Scientist: The binder covers a patch of strands and loops on a bacterial cupin type-2 domain-containing protein, where hydrophobic side chains lie among charged and polar ones.

The target is: MEIIKMDQLKGTERWEGITVKKILKNEDTQVMNLVLQPGDKVPEHSVPVNVFFYIVEGKGTLRIGDEKKVVEAKDIIPCTPNTKMSLQADQGEKFVVLNIKTPSL

The starting binder, a nanobody, is: EVQLQASGGGLVQAGGSLRLSCAASRSVSYALSLGWYRQAPGKQRELVASIALDGSTNYPDSVKGRFAISRDNAENTVYLQMNSLKPEDTAVYYCNTRLDYWNEFWGQGTQVTVSS

This is the structural model for those sequences.
Amino acid sequence: MEIIKMDQLKGTERWEGITVKKILKNEDTQVMNLVLQPGDKVPEHSVPVNVFFYIVEGKGTLRIGDEKKVVEAKDIIPCTPNTKMSLQADQGEKFVVLNIKTPSL
Amino acid sequence: EVQLQASGGGLVQAGGSLRLSCAASRSVSYALSLGWYRQAPGKQRELVASIALDGSTNYPDSVKGRFAISRDNAENTVYLQMNSLKPEDTAVYYCNTRLDYWNEFWGQGTQVTVSS
């Protein structure tokens, strides 16, 4: 049984301080852990597969299509294919999320 | 998987121009970035042009003003226009796409040789 411990992964810095950690990838599923520092933003983008986010820690704002909502730990947010999405961490704390794609890119 | 096919390299005299093409096997219109890199013998691979999802471009000073990246989403192709070529531009040129924060794909290189 493999156990992946997110806090033990170094990750790679993207988008001026956002850390991306590669959790797992196979043909059917891709999981990334995104760590945003207070106030950091993942710019608007889309992908041609189903996505959902799981909020691991903190609070932030997600834009999915034309909807914008504050989300917090334990929230799950789906995003259908080709729908624009962006994320922004609140100013007060880091914002840690999983991004899950099905199938993998 | 995305497969990238780079073409358009060759031998050219200093001051000349070349246009490189990179065809993708499937749509890359959603990619976070598309780019061209080069590697000269004995050197590390370096970025020469990138275009982001929002259309913004990035060039190192060594090629800025001489090279231009563009893309044709309908043809799934990215181009590198190379003008005012210098012998120091001699290298193997590679195209690259980053579909998301994880998935990065590289084309096979195309040789560009600039004679003095």
């Amino acid at each position: 049984m493999e156990i992946i411990k997110m806090d033990q992964l170094k990750g790679t810095e993207r988008w001026e301080g956002i850390t991306v950690k590669k959790i797992l990838k196979n043909e059917d599923t891709q999981v990334m852990n995104l760590v945003l520092q207070p106030g950091d933003k993942v710019p608007e983008h889309s992908v041609p597969v189903n996505v959902f986010f799981y909020i691991v820690e903190g609070k932030g704002t997600l834009r999915i299509g034309d909807e914008k909502k504050v989300v917090e730990a334990k929230d799950i947010i789906p995003c259908t294919p080709n729908t624009k999405m962006s994320l922004q961490a609140d100013q007060g704390e880091k914002f840690v999320v999983l991004n899950i794609k099905t199938p993998s890119l | 998987e995305v497969q990238l096919q780079a073409s358009g390299g060759g031998l050219v005299q200093a001051g000349g121009s070349l246009r490189l093409s990179c065809a993708a096997s499937r749509s890359v219109s959603y990619a976070l970035s598309l780019g061209w890199y080069r590697q000269a013998p004995g050197k590390q691979r370096e970025l020469v042009a990138s275009i982001a999802l929002d259309g913004s471009t990035n060039y190192p000073d060594s090629v800025k003003g001489r090279f231009a990246i563009s893309r044709d989403n309908a043809e799934n192709t990215v181009y590198l226009q190379m003008n005012s070529l210098k012998p120091e531009d001699t290298a193997v040129y590679y195209c690259n796409t980053r579909l998301d924060y994880w998935n990065e794909f590289w084309g096979q290189g195309t040789q560009v040789t600039v004679s003095s």

How do they meet?

Colleague: Through the binder's CDR1 and CDR3 loops, numbered here sequentially rather than by an antibody scheme. The structures come from models, and each effect on binding is computed from them, not measured.

Scientist: With that as the baseline, what does the first step, L99V+Y101D in CDR3, do?

Colleague: Binder L99 grazes target L105, while Y101 rests against target W15 and V42. Predicted binding is weaker, and the variant cannot be placed reliably. Trading an aromatic ring for a small charged group probably suits those hydrophobic neighbours poorly, though L99V may contribute.

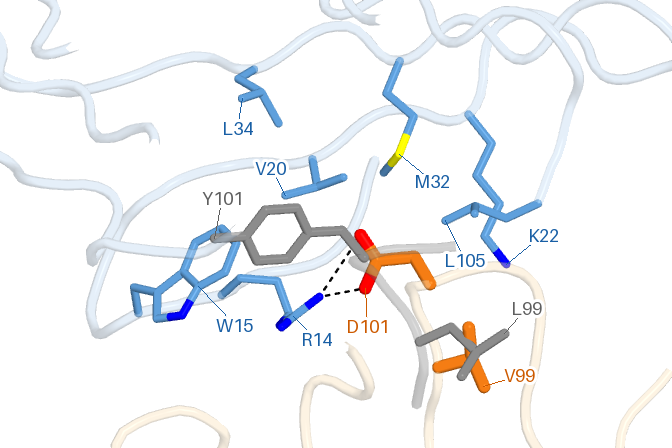
Y101D and L99V with target W15, V20 and L105, showing old side chains in gray, new ones in orange and target residues in blue. The close-ups each come from a single predicted structure, whose polar contacts are dashed; only those that persist from model to model count as bonds in the text.

Scientist: What about L99G+N103W?

Colleague: Along with L99's light contact, this changes binder N103, which hydrogen-bonds to target Q30 and leans on L105. The pair ranks lower, with no dependable pose. Tryptophan may not reproduce the amide's hydrogen bond, and glycine may loosen the loop.

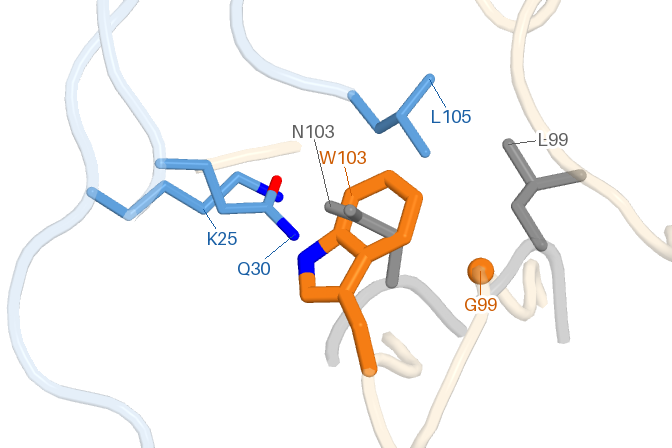
N103W and L99G with target K25, Q30 and L105.

Scientist: And Y30H+D100S?

Colleague: In CDR1, Y30 lies against target V47, P48 and L105; in CDR3, D100 forms a salt bridge with target K101. The modelled interface deteriorates, and the new contacts are uncertain. Serine has no charge to offer the lysine, and histidine is less hydrophobic than tyrosine, so either could matter.

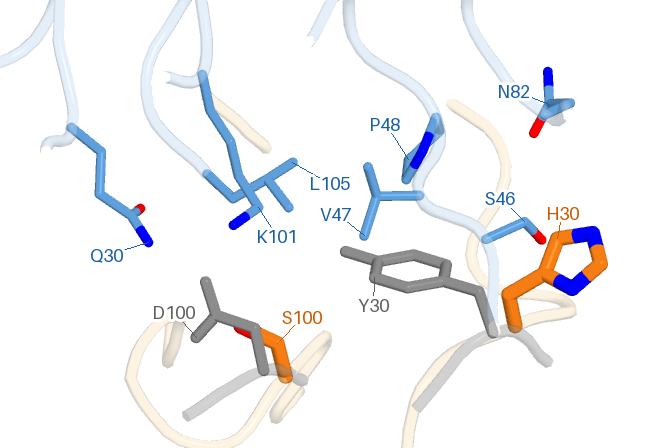
Y30H and D100S with target V47, P48, K101 and L105.

Scientist: How does L53M+Y101W fare?

Colleague: L53, in CDR2, has no consistent partner, while Y101 touches target W15 and V42. The rank is essentially unchanged, so the baseline stays. M53 reaches target H45, and W101 spreads across target W15, V20, M32, V42 and H45. There seems to be room for a larger ring, but broader contact brings no evident advantage in this pair.

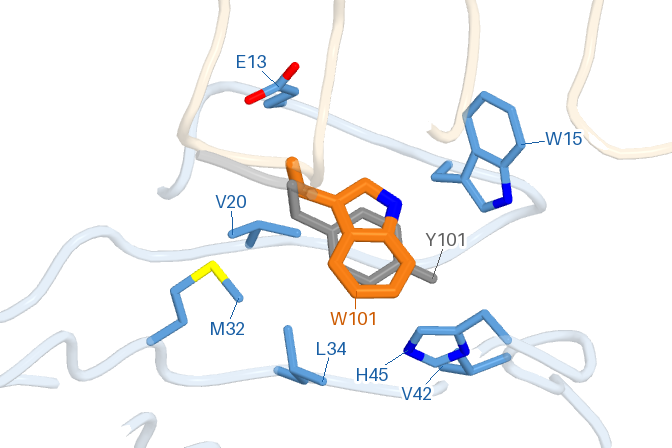
Y101W with target W15, V20, M32, V42 and H45.

Scientist: What happens with L32Y+L53W?

Colleague: CDR1's L32 sits against target H45, and binder L53 is still without a steady contact. This is a poorer predicted binder whose placement is unresolved. Two bulky rings may be hard to accommodate, but no contacts confirm that.

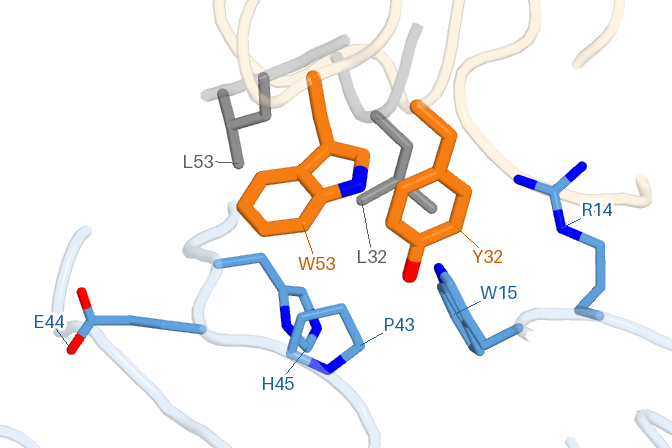
L32Y and L53W with target W15, P43, E44 and H45.

Scientist: Suppose the step is Y30F+D100F?

Colleague: That removes the hydroxyl from the ring beside target V47 and P48, and the carboxylate paired with target K101. It ranks lower and yields no trustworthy pose. Losing the charge is the more drastic chemical change and a plausible cause, although the pair doesn't isolate it.

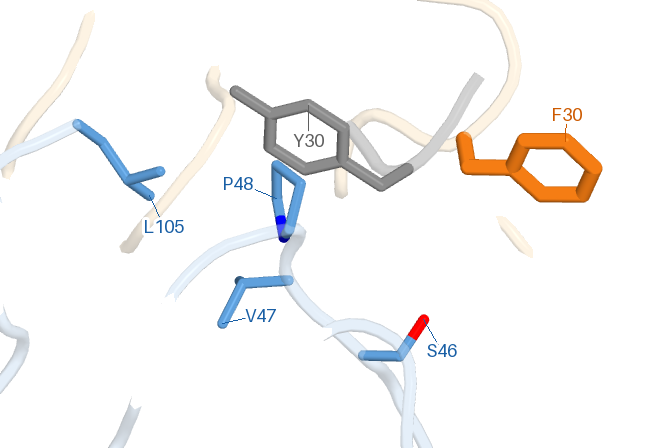
Y30F, laid onto the baseline's pose, with target S46, V47, P48 and L105.

Scientist: And two charges, Y30E+W102R?

Colleague: Both replace aromatics: Y30 on target V47, P48 and L105, and CDR3's W102 on target M32. Predicted binding weakens, leaving the geometry unclear. Charged groups are costly to strip of water, so they probably substitute poorly against these nonpolar side chains.

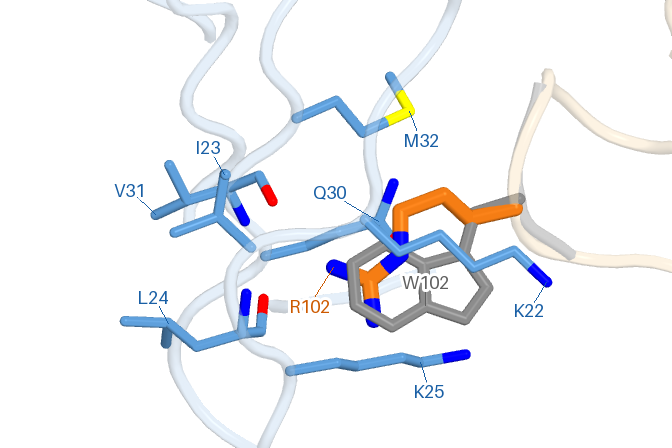
W102R, laid onto the baseline's pose, with target K22, K25 and M32.

Scientist: What does R98F+N103Y give?

Colleague: CDR3's R98 lies near another positive charge, target R14, and N103 hydrogen-bonds to target Q30. The result is a poorer predicted binder without a settled pose. Any relief from repulsion may be outweighed by added bulk or the missing amide.

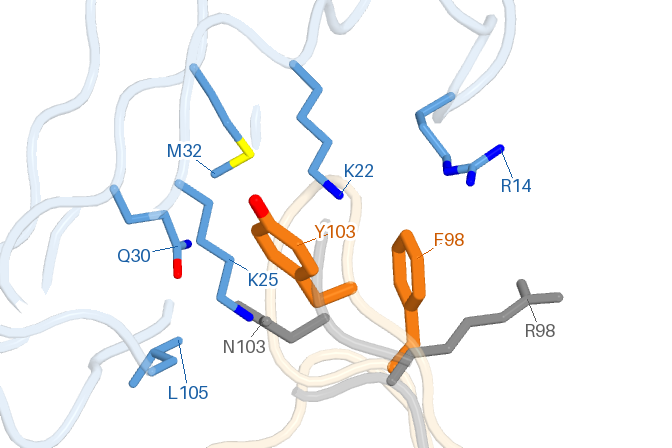
N103Y and R98F with target R14, Q30 and L105.

Scientist: How about Y30E+D100Y?

Colleague: Again, Y30 covers target V47, P48 and L105, and D100 pairs with target K101. This combination ranks lower, and its contacts can't be read reliably. It puts a charge where a ring packed and a ring where a charge paired, plausibly mismatching both sites.

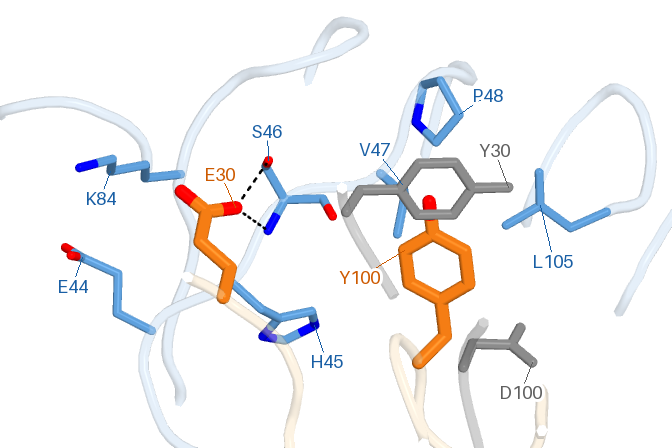
D100Y and Y30E with target S46, V47, P48 and L105.

Scientist: What comes of N58Y+R98E?

Colleague: N58, in CDR2, makes no lasting contact, and R98 faces the like charge of target R14. Predicted binding is far stronger, making this the new baseline. E98 forms a salt bridge with R14, and Y58 settles against target W15. Turning repulsion into attraction while adding aromatic packing likely explains the gain, though their shares are unknown.

The pose also shifts. Binder Y30 leaves target V47 and P48 for a backbone-to-backbone hydrogen bond with target S46. Binder L32 gains target P43, and binder L47 meets target W15 as Y101 leaves it.

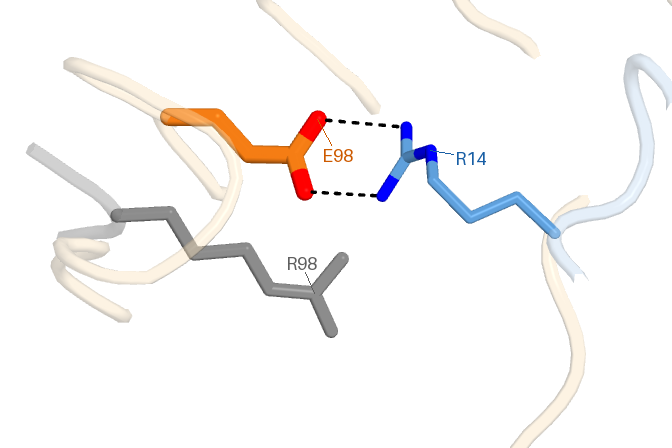
R98E with target R14.

Scientist: From there, what does A52T+L53S do in CDR2?

Colleague: In this pose, A52 touches target P43 and L53 rests on target E44. The modelled interface improves, and both mutations carry forward. T52 contacts target W15 as well as P43, while S53 hydrogen-bonds to the backbone of E44. Binder D54 also gains P43, though binder L47 loses W15. Small hydroxyl-bearing residues seem to suit this loop surface, with its accessible backbone.

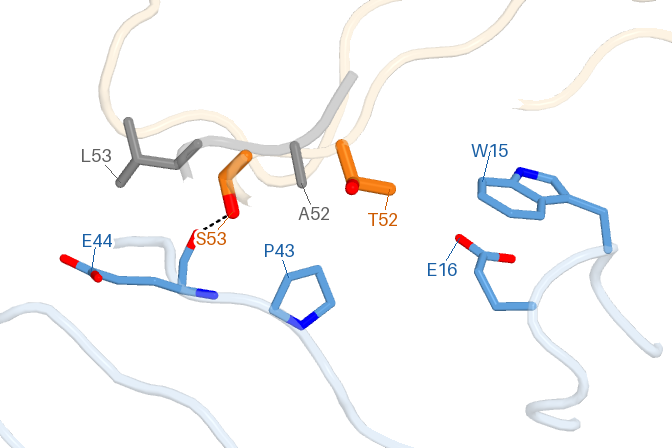
A52T and L53S with target W15, P43 and E44.

Scientist: And S56M+W102E?

Colleague: CDR2's S56 only brushes target W15, whereas W102 now lies across target K22, L24, K25, Q30 and M32. The variant ranks far lower. M56 finds no steady partner, and E102 keeps only K22, forming a salt bridge. Binder Y58 loses W15, and binder D100 loses Q30 and M32. An ion pair apparently cannot replace the broad packing of a tryptophan.

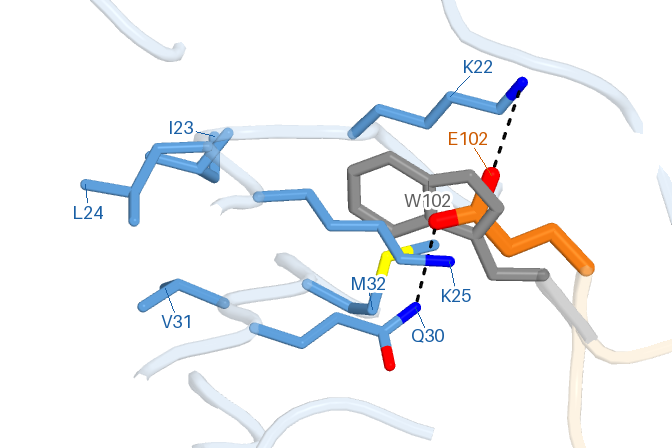
W102E with target K22, L24, K25, Q30 and M32.

Scientist: What about the neighbouring mutations Y101G+W102N?

Colleague: Y101 contacts target R14, V20, L34 and V42, and W102 covers the strand patch just described. Predicted binding is much weaker. G101 merely skims target R14, W15 and V20, and N102 retains only target K22 and M32. In CDR2, T52 and Y58 lose W15, and D54 loses its salt bridge to target K41. The two rings probably help seat the whole binder.

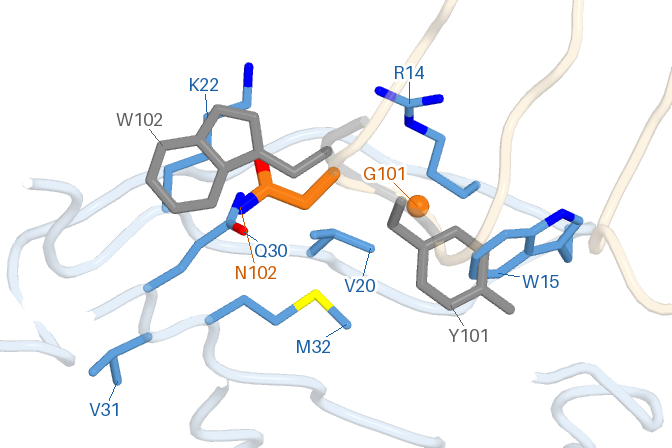
W102N and Y101G with target R14, V20, K22 and M32.

Scientist: How does E98Q+Y101E compare?

Colleague: E98 pairs with target R14, while Y101 lies against that arginine and target V20, L34 and V42. The modelled interface deteriorates sharply. Q98 touches R14 without a salt bridge. E101 packs among target W15, V20, M32 and L34, hydrogen-bonds to H45 and pairs with target K101, but the pose shifts and binder Y30 loses its backbone bond. The new polar contacts may not repay burying a charge and breaking the old ones.

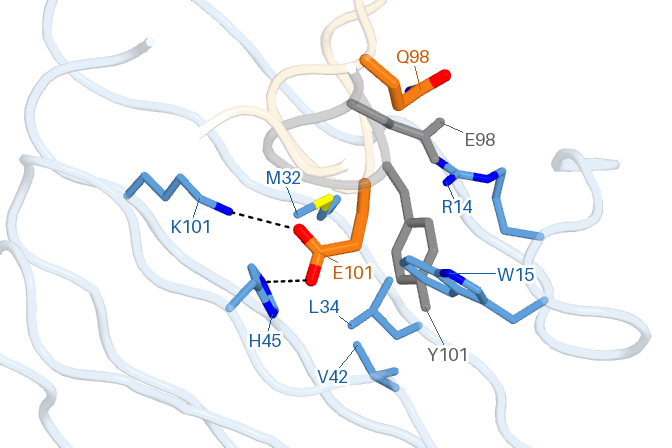
Y101E and E98Q with target R14, W15, H45 and K101.

Scientist: What is the effect of S53N+E98L?

Colleague: S53 bonds to the backbone of target E44, and E98 to the side chain of target R14. This is a much poorer predicted binder. Each replacement scarcely reaches its partner, and binder T52 and D54 lose target W15 and P43, respectively. Both steps that neutralize E98 fare badly, suggesting that its charge matters, though each includes another mutation.

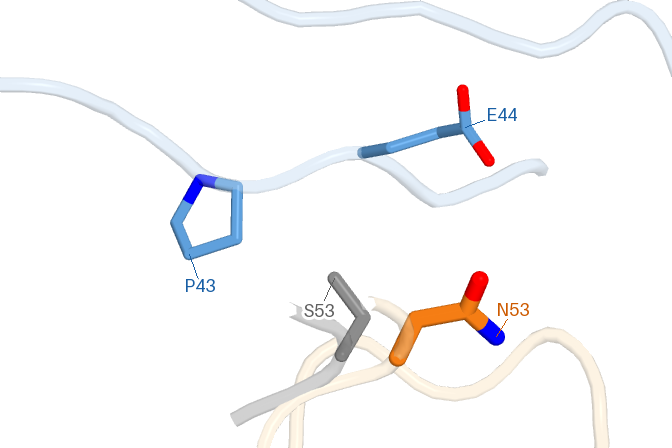
S53N with target P43 and E44.

Scientist: And L32M+D100S?

Colleague: L32 nestles against target P43 and H45. D100 hydrogen-bonds to target Q30, touches M32 and pairs with K101. It ranks far below the baseline, with no reliable placement. Serine cannot keep the salt bridge, a likely cost, while flexible methionine may also fit less well.

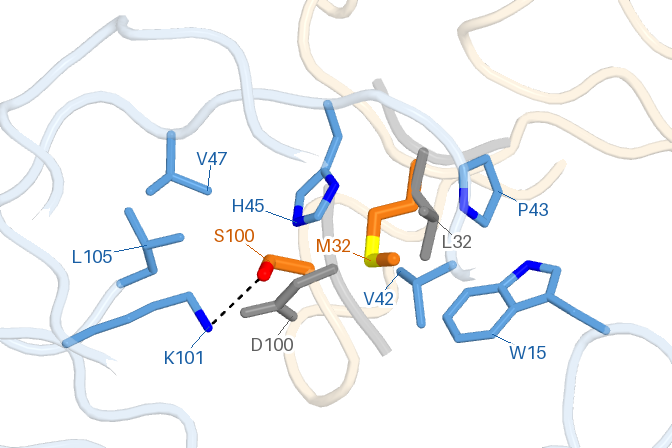
D100S and L32M with target P43, H45 and K101.

Scientist: What does S33I+D100A do?

Colleague: CDR1's S33 lightly touches target R14, and D100 engages target Q30, M32 and K101. Predicted binding is far weaker, and the pose is indeterminate. Every replacement of D100 shares that loss of pose, whatever accompanies it, which points to the aspartate as an anchor.

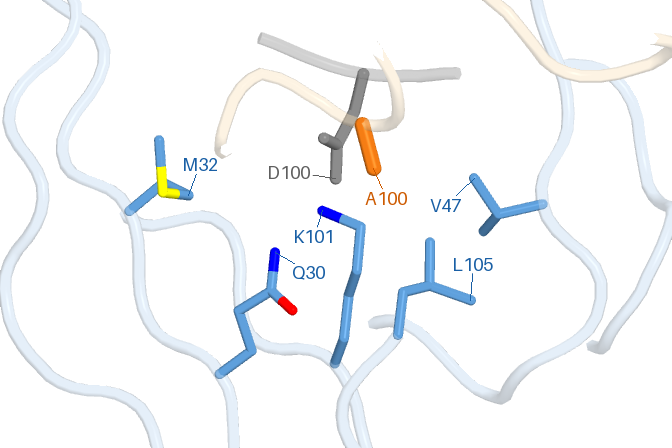
D100A with target Q30, M32 and K101.

Scientist: How about Y30F+T57R?

Colleague: Y30 bonds through its backbone to target S46, and CDR2's T57 grazes target W15. The pair ranks higher and becomes the baseline. F30 keeps the backbone bond and R57 still only grazes W15, so the contacts don't explain the gain. Phenylalanine's acceptance here hints that D100F was the earlier liability, though the pose has since changed.

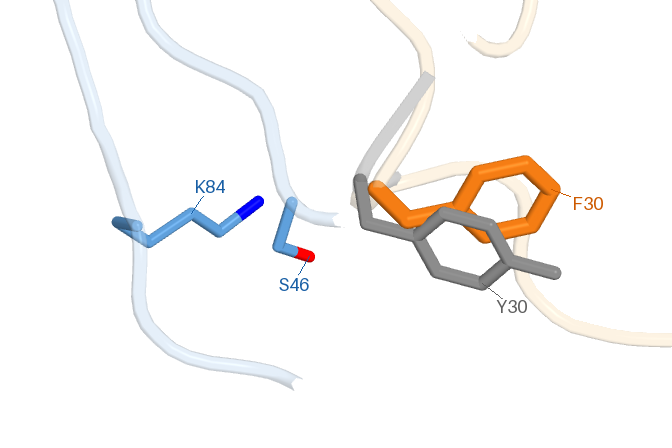
Y30F with target S46 and K84.

Scientist: Which design is best overall?

Colleague: The one carrying Y30F+A52T+L53S+T57R+N58Y+R98E. It ranks far above the start and has a confidently predicted interface.

Its sequence is: EVQLQASGGGLVQAGGSLRLSCAASRSVSFALSLGWYRQAPGKQRELVASITSDGSRYYPDSVKGRFAISRDNAENTVYLQMNSLKPEDTAVYYCNTELDYWNEFWGQGTQVTVSS

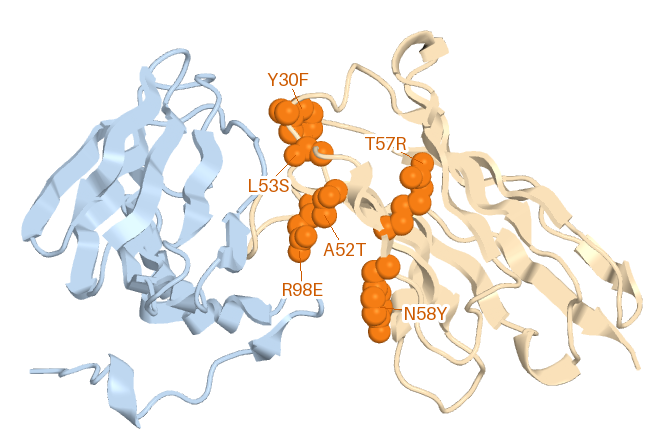
The final complex, with the target pale blue, the binder pale orange and side chains that differ from the start as orange spheres.

Scientist: So what does this target want from a binder?

Colleague: The predictions favor a CDR3 with acids at 98 and 100, facing target R14 and K101, followed by large aromatics. Tyrosine at 101 covers target V20, L34 and V42, with tryptophan apparently tolerated on the starting design, and tryptophan at 102 spans the patch around target L24 and M32. Binder N103 adds hydrogen bonds to target K25 and Q30.

In CDR2, they favor T52 and Y58 against target W15, a small hydrogen-bonding residue at 53 for target E44's backbone, and D54 opposite target K41. CDR1 supplies L32 against target P43 and H45, and an aromatic at 30 whose backbone meets target S46.

Because mutations came in pairs, these individual preferences are inferences. They argue against removing either CDR3 acid, putting bulky rings at 103, or exchanging the aromatics at 101 and 102 for small or charged residues, even when a new salt bridge results.